User: My starting design is an 88-residue minibinder against a HIRAN domain-containing protein from Burkholderiales.

Binder: MSKEKFKENMRLAAEDFKNEQKKVKKVEVKFEGKPLEVEIELKNGKKYVITEENVEELIEEVAKEVGDYDLARQFGKLVGYVVAKELR

Target: MEPAAPAVDASIFTLLGGTTIPDRAAIVRAECREGSRVELRRRDASSSHIDVWLECRPRLPLMRAWKMIGHVPEGTAAALLPLADERSTVIAHGTVRTVYAPTGRNEAVVTVEIRPQTQG

The predicted pose of the binder on its target:
Amino acid sequence: MEPAAPAVDASIFTLLGGTTIPDRAAIVRAECREGSRVELRRRDASSSHIDVWLECRPRLPLMRAWKMIGHVPEGTAAALLPLADERSTVIAHGTVRTVYAPTGRNEAVVTVEIRPQTQG
Amino acid sequence: MSKEKFKENMRLAAEDFKNEQKKVKKVEVKFEGKPLEVEIELKNGKKYVITEENVEELIEEVAKEVGDYDLARQFGKLVGYVVAKELR
Repeated sequence: MEPAAPAVDASIFTLLGGTTIPDRAAIVRAECREGSRVELRRRDASSSHIDVWLECRPRLPLMRAWKMIGHVPEGTAAALLPLADERSTVIAHGTVRTVYAPTGRNEAVVTVEIRPQTQG
Repeated sequence: MSKEKFKENMRLAAEDFKNEQKKVKKVEVKFEGKPLEVEIELKNGKKYVITEENVEELIEEVAKEVGDYDLARQFGKLVGYVVAKELR
């Protein structure tokens, strides 16, 4: 029998929605870099929405802050939600692949690579 | 970021846009020694060749056709950003 291909080898790449809202664009501009870590979190237990939280460096080295910067598009959310433990708020982890957040403008474009949680 | 990783990220974004949009048949990113061109082909046969000069106008047409202004506009901004960064 061939080994079952590990589901964890399949990465999902997505554009984030909602990153141009001024509060979020400011966070992206200040904190979001290629390689930054993100967490995908359920908005609530019945939601079809997945919010994306950015790991921001705290001003103090020992403090880490998570700030919401946008959401996963609906089609991608529909693909991810069935793979997640329904008890878990965190759906998946990811890494920022592209960020564009020009100074002086409320424009922010973020793409992330998502690693679905291991089912192993 | 290396140019090859940059190109791969753009190709992945194009595939993501295609997969999110049921009316899109193909999205092709062309880097062949000239400014970035992104070709979007819809299942109804319409084609859009997007460049830095027309991206804001053409992405609005695409958004209208696919019925998803938010994601189409984000994709258009990514295309514009990629072109600007590559030309620097």

How does it sit?

Model: All structures and binding outcomes here come from prediction, not measurement. Two binder helices form most of the interface. On helix 1, N9 hydrogen-bonds to target R97, L12 rests against target F13, D16 bonds to the backbone of target L15, and E20 to target G75 and T76. On helix 3, L71 and F75 meet target L15, K77 forms a salt bridge with target E107, L78 touches target V109, and Y81 lies against target T98 and Y100.

User: Would you expect Q74L to destabilise the complex?

Model: No, the complex is likely much more stable. On helix 3, Q74 hydrogen-bonds to target T19 and the backbone of target L16. Leucine trades those bonds for packing against target G17, whose lack of a side chain may let a nonpolar group settle close. This variant becomes the working design.

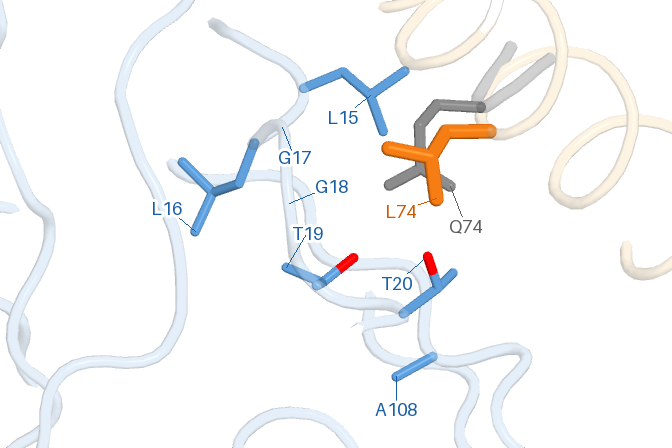
Q74L near target L16, G17 and T19, with the old side chain gray, the new one orange and target residues blue. Only one of the repeated predictions is pictured each time, with dashes for its possible hydrogen bonds; a bond that most other predictions lack is treated as absent in the text.

User: Is N9D with V49K and L74Q predicted to improve on the working design?

Model: No, it is a large predicted step backward, with no reliable placement. N9 now touches target F13 and bonds to target T98, while V49, on strand 3, has no steady target contact. Undoing the favorable leucine plausibly contributes, but no change is isolated.

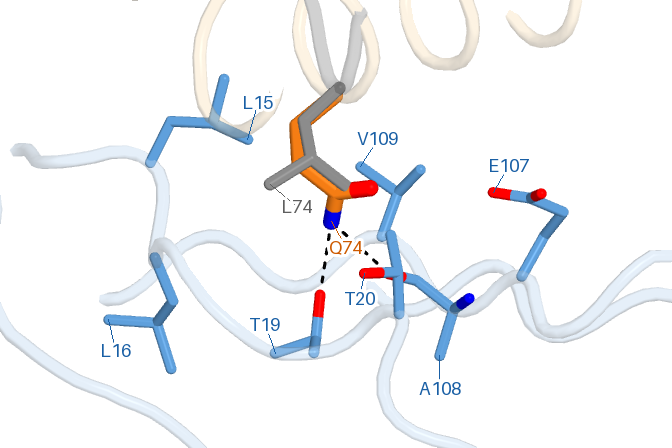
L74Q near target L16 and T19.

User: Should M1S, D70F and Y81I together keep, gain or lose binding?

Model: They likely lose a great deal. M1, in a loop, touches target E34, and D70, on helix 3, bonds to the backbone of target G18. Phenylalanine cannot make that bond, and isoleucine removes the ring against target Y100. Either could matter, but the variant's position is uncertain.

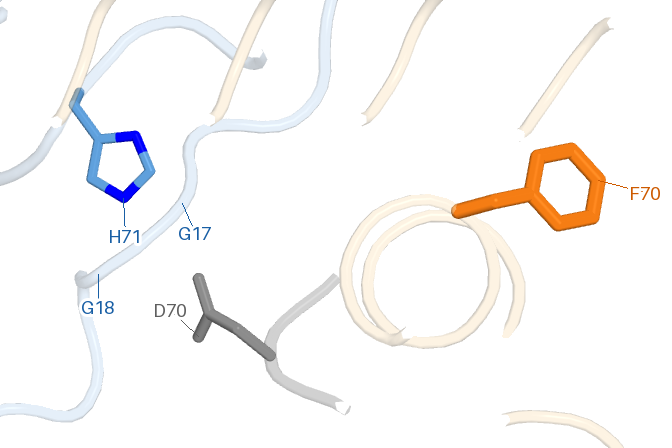
D70F, laid onto the working design's pose, near target G17 and G18.

User: Would M1H, A13M and L71V destabilise the complex?

Model: Yes, likely severely, and no clear arrangement emerges. Valine may fall short of target L15 and P73, which L71 reaches. Methionine may crowd the spot on helix 1 where A13 grazes target F13.

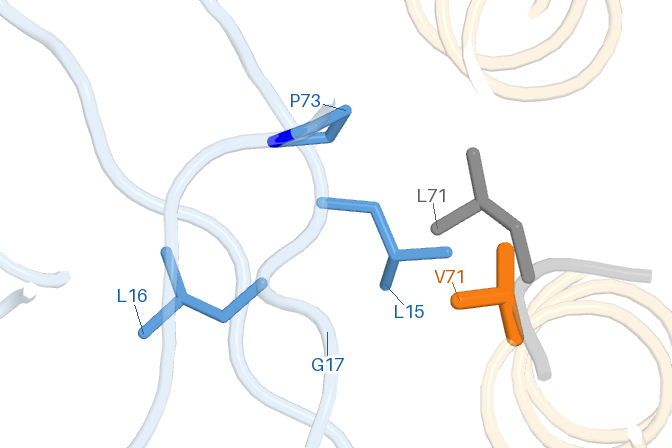
L71V near target L15 and P73.

User: Is A13Y with E20H and L74M a predicted improvement?

Model: No, it is predicted to be far worse and cannot be placed reliably. The trial disturbs both E20's hydrogen bonds and L74's fit against target G17, while adding bulk beside target F13, so the cause stays open.

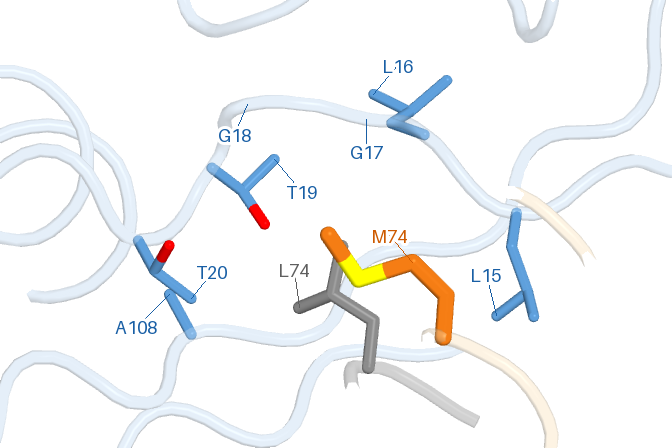
L74M near target G17 and T19.

User: Is L12M expected to keep, gain or lose binding?

Model: It likely loses binding. Both side chains lie against target F13, so the contacts don't explain the drop. Branched leucine may simply fit the ring better than flexible methionine.

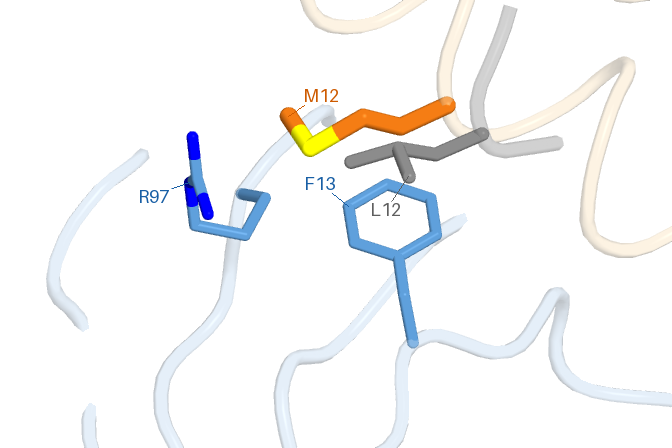
L12M beside target F13 and R97.

User: Would you expect E20L, D70Q and Y81K to destabilise the complex?

Model: Yes, it is likely greatly destabilised, with no dependable pose. Leucine cannot reproduce E20's bonds to target G75 and T76, glutamine alters the partner of target G18, and lysine replaces the ring against target Y100. Any of these might contribute.

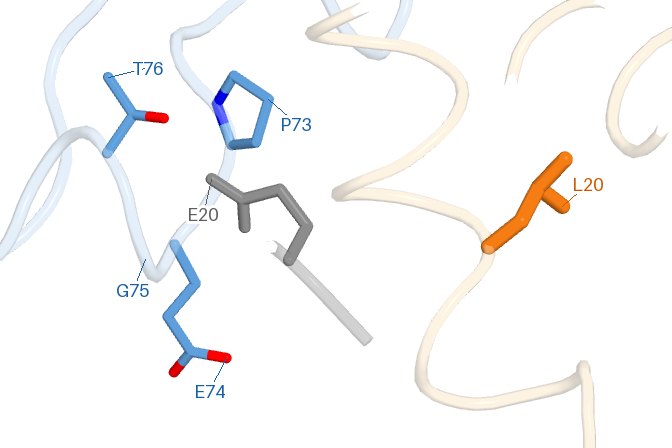
E20L, laid onto the working design's pose, near target G75 and T76.

User: Is L12P predicted to be an improvement?

Model: No, it is a major predicted setback, leaving the binder's placement unresolved. Proline lacks the backbone hydrogen a helix needs, so it probably distorts helix 1 besides removing leucine's contact with target F13.

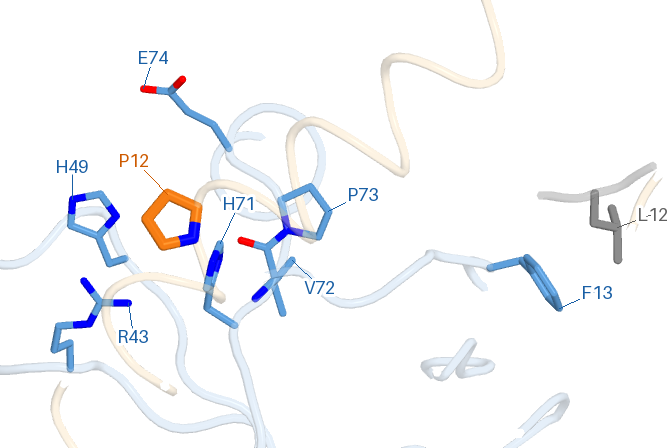
L12P, laid onto the working design's pose, with target F13, H71 and P73.

User: Do L12W, D16W and E20R keep, gain or lose binding?

Model: They likely lose heavily, and no convincing complex forms. Two tryptophans may crowd the target strand from F13 to L15, where D16 makes hydrogen bonds. Arginine also reverses the charge facing target G75 and T76.

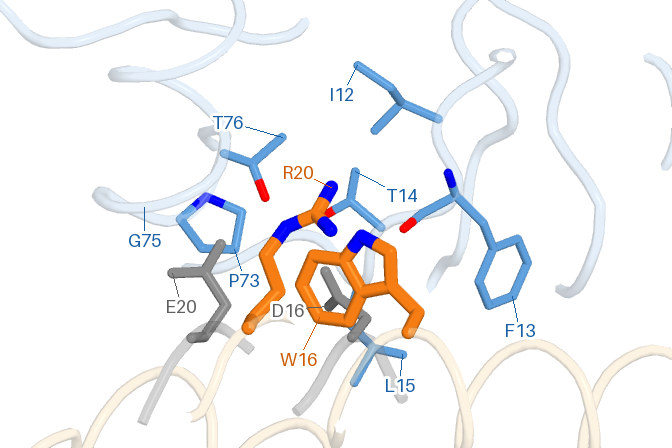
D16W and E20R near target T14, L15, G75 and T76.

User: Would N9F, L74A and F75Y destabilise the complex?

Model: Yes, likely by a wide margin. Phenylalanine cannot keep N9's bond to target T98, alanine offers target G17 less surface, and tyrosine adds a hydroxyl near nonpolar target L15. Without a trustworthy pose, these remain possible causes.

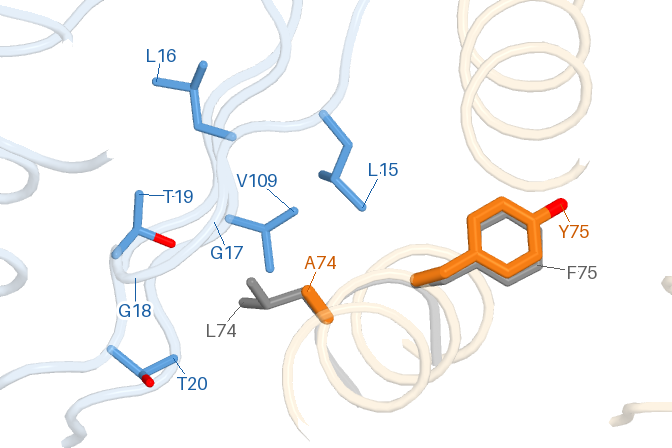
L74A and F75Y, laid onto the working design's pose, near target L15 and G17.

User: Does M1L with N9Y and L71I improve on the working design?

Model: No, the prediction is far poorer and the docking uncertain. Tyrosine may be too large for N9's place by target F13 and T98, though the residues meeting target E34, L15 and P73 change too.

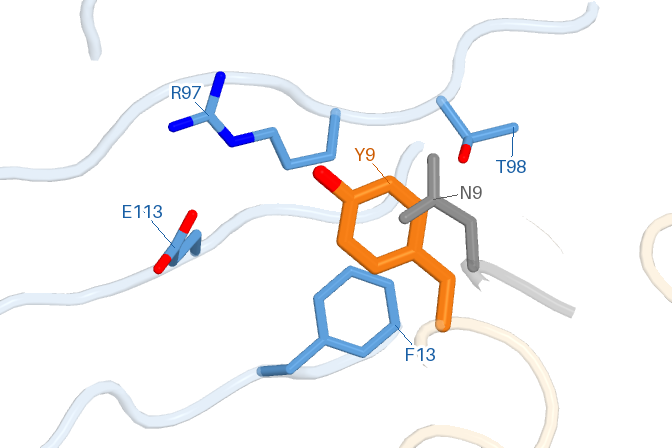
N9Y near target F13, R97 and T98.

User: Should D16M, K77N and L78I keep, gain or lose binding?

Model: A large loss is likely, with no settled pose. Methionine gives up D16's bonds to target T14 and L15. On helix 3, asparagine removes the positive charge near target E107, and isoleucine reshapes the surface facing target V109. Their effects cannot be separated.

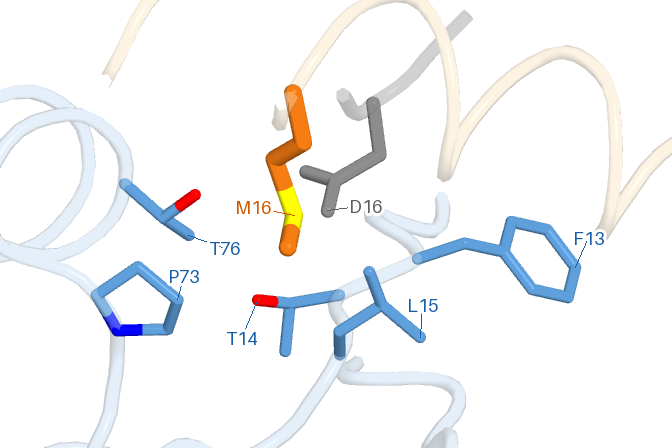
D16M near target T14 and L15.

User: Would E20S alone destabilise the complex?

Model: Yes, it is likely strongly destabilised. E20 lies against target P73 and G75, bonding to the backbone of target G75 and T76 and to the latter's side chain. Serine only brushes these residues. Glutamate probably supplies both reach and a charge suited to the start of a target helix, where backbone NH groups are exposed.

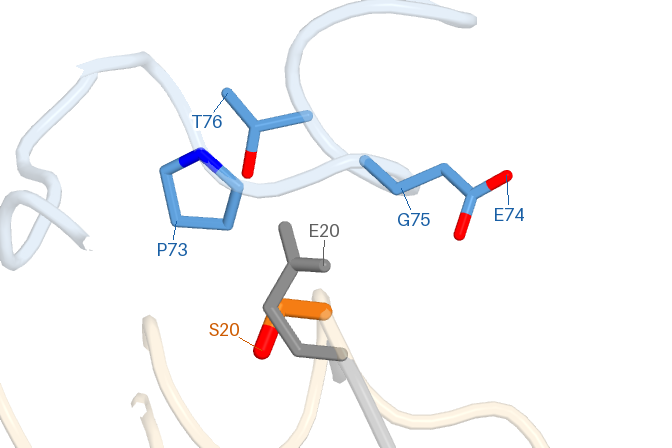
E20S near target P73, G75 and T76.

User: Is F6L with N9D and D16L a predicted improvement?

Model: Yes, a large predicted improvement, and all three helix 1 changes enter the working design. D9 keeps N9's contacts with target F13 and T98, adding a salt bridge to target R97 and a hydrogen bond to target T111. L16 exchanges hydrogen bonds for packing across target T14 and L15. L6 skims target T98, whereas F6 has no steady contact. Binder A13 also settles against target F13, and binder D70 against target G17. Charge pairing and nonpolar burial may both help, though neither is isolated. N9D also appears in an earlier losing trial, so its context evidently matters.

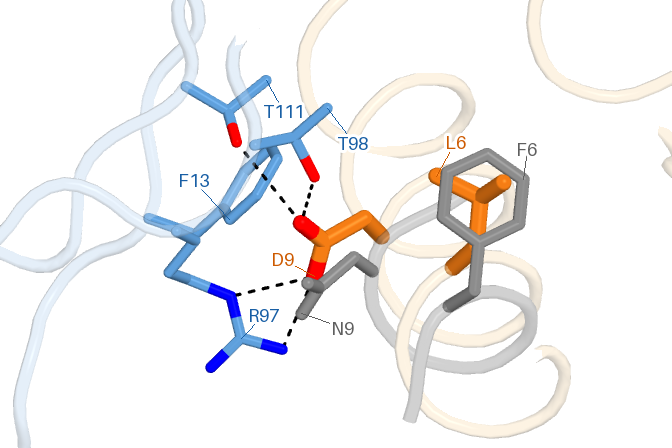
N9D and F6L near target F13, R97, T98 and T111.

User: Is D9P expected to keep, gain or lose binding?

Model: It likely loses a great deal, and has no reliable placement. Proline removes the carboxylate engaging target R97, T98 and T111, and may also bend helix 1.

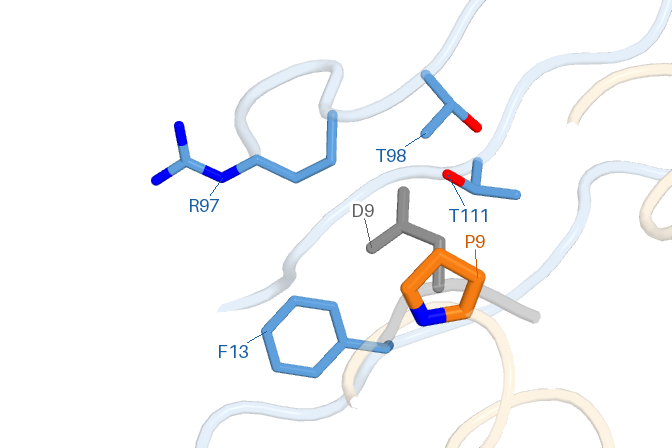
D9P near target R97, T98 and T111.

User: Would D9L destabilise the complex?

Model: Yes, likely severely. Leucine touches target T98 but loses the salt bridge and hydrogen bonds. Packing also disappears between binder A13 and target F13, and between binder Y81 and target T98. Since leucine suits helices, this suggests aspartate's polar contacts help seat the wider interface.

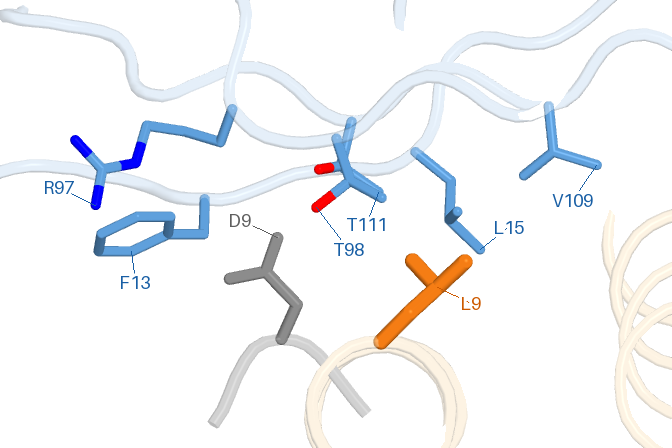
D9L near target F13, R97 and T98.

User: Is Y81V predicted to improve on the working design?

Model: No, it is a predicted step backward. Y81 spans target T98 and Y100, while valine reaches only the latter. The smaller surface probably accounts for the decline.

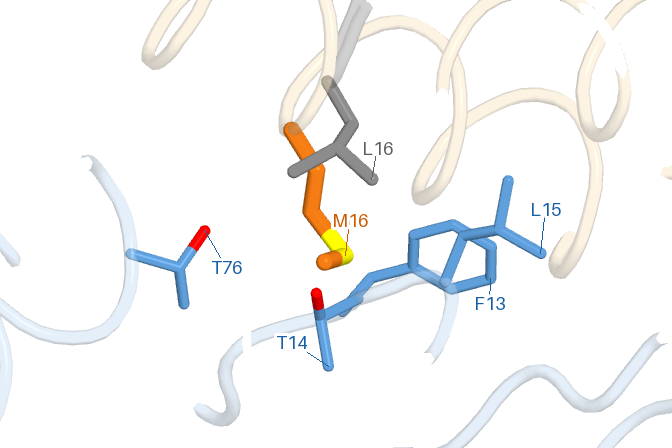
L16M, laid onto the working design's pose, near target T14 and L15.

User: And L16M with F75Y and K77I?

Model: That trial precedes Y81V, starts from the same working design, and is predicted to be far worse, with no clear pose. Isoleucine cannot keep K77's salt bridge to target E107, and both other changes alter side chains near target L15, so the blame may be shared.

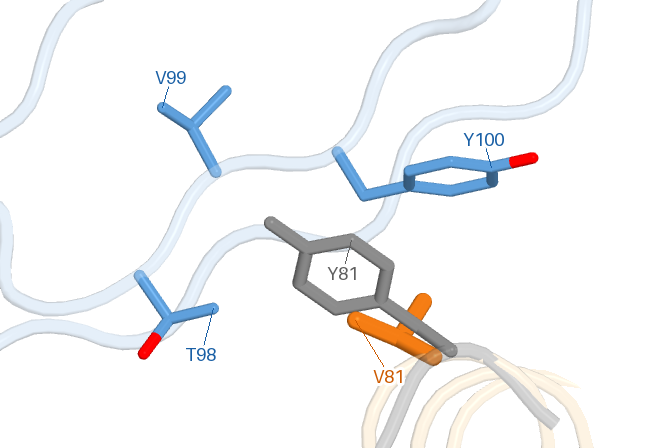
Y81V near target T98 and Y100.

User: Should E8N keep, gain or lose binding?

Model: It likely keeps about the same binding. Either helix 1 side chain only grazes target R97, so this charge seems to matter little. The change is not carried forward.

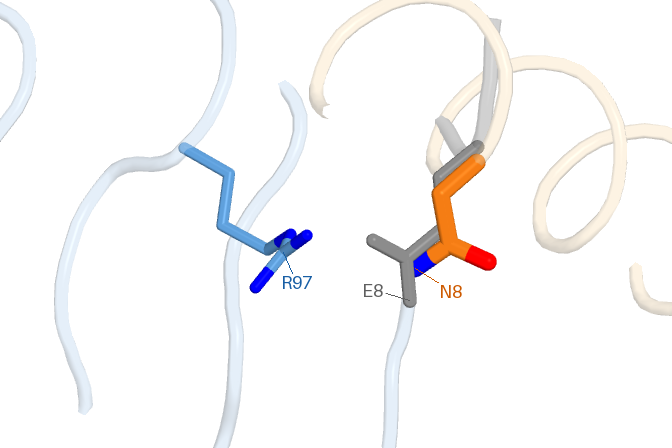
E8N near target R97.

User: Which design is best overall, and what does this target want?

Model: The best carries F6L, N9D, D16L and Q74L. It is predicted to bind far better than the start, with a confidently modelled interface.

Sequence: MSKEKLKEDMRLAAELFKNEQKKVKKVEVKFEGKPLEVEIELKNGKKYVITEENVEELIEEVAKEVGDYDLARLFGKLVGYVVAKELR

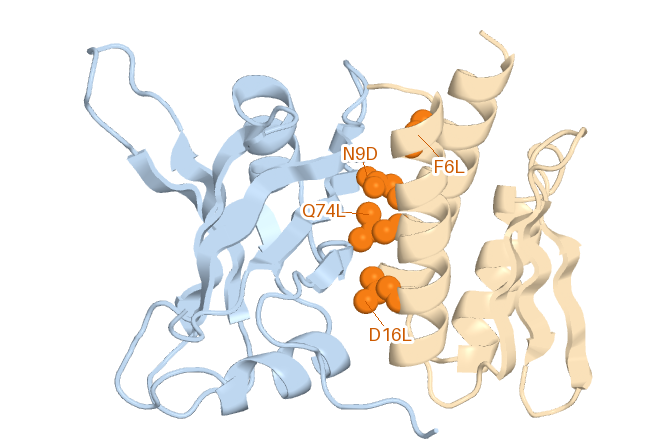
The final complex, with the target pale blue, the binder pale orange and side chains that differ from the start as orange spheres.

The predictions favor two acidic anchors on helix 1: D9 against target R97, T98 and T111, and E20 reaching target G75 and T76. Between them, nonpolar L12, A13 and L16 cover target F13 to L15. On helix 3, they favor leucine at 74 against target G17 and tyrosine at 81 across target T98 and Y100. Binder D70, L71, K77 and L78 complete that face, meeting target G18, L15, E107 and V109 respectively, though none is tested alone. They disfavor proline in helix 1, leucine at 9, methionine at 12, and shortening to serine at 20 or valine at 81.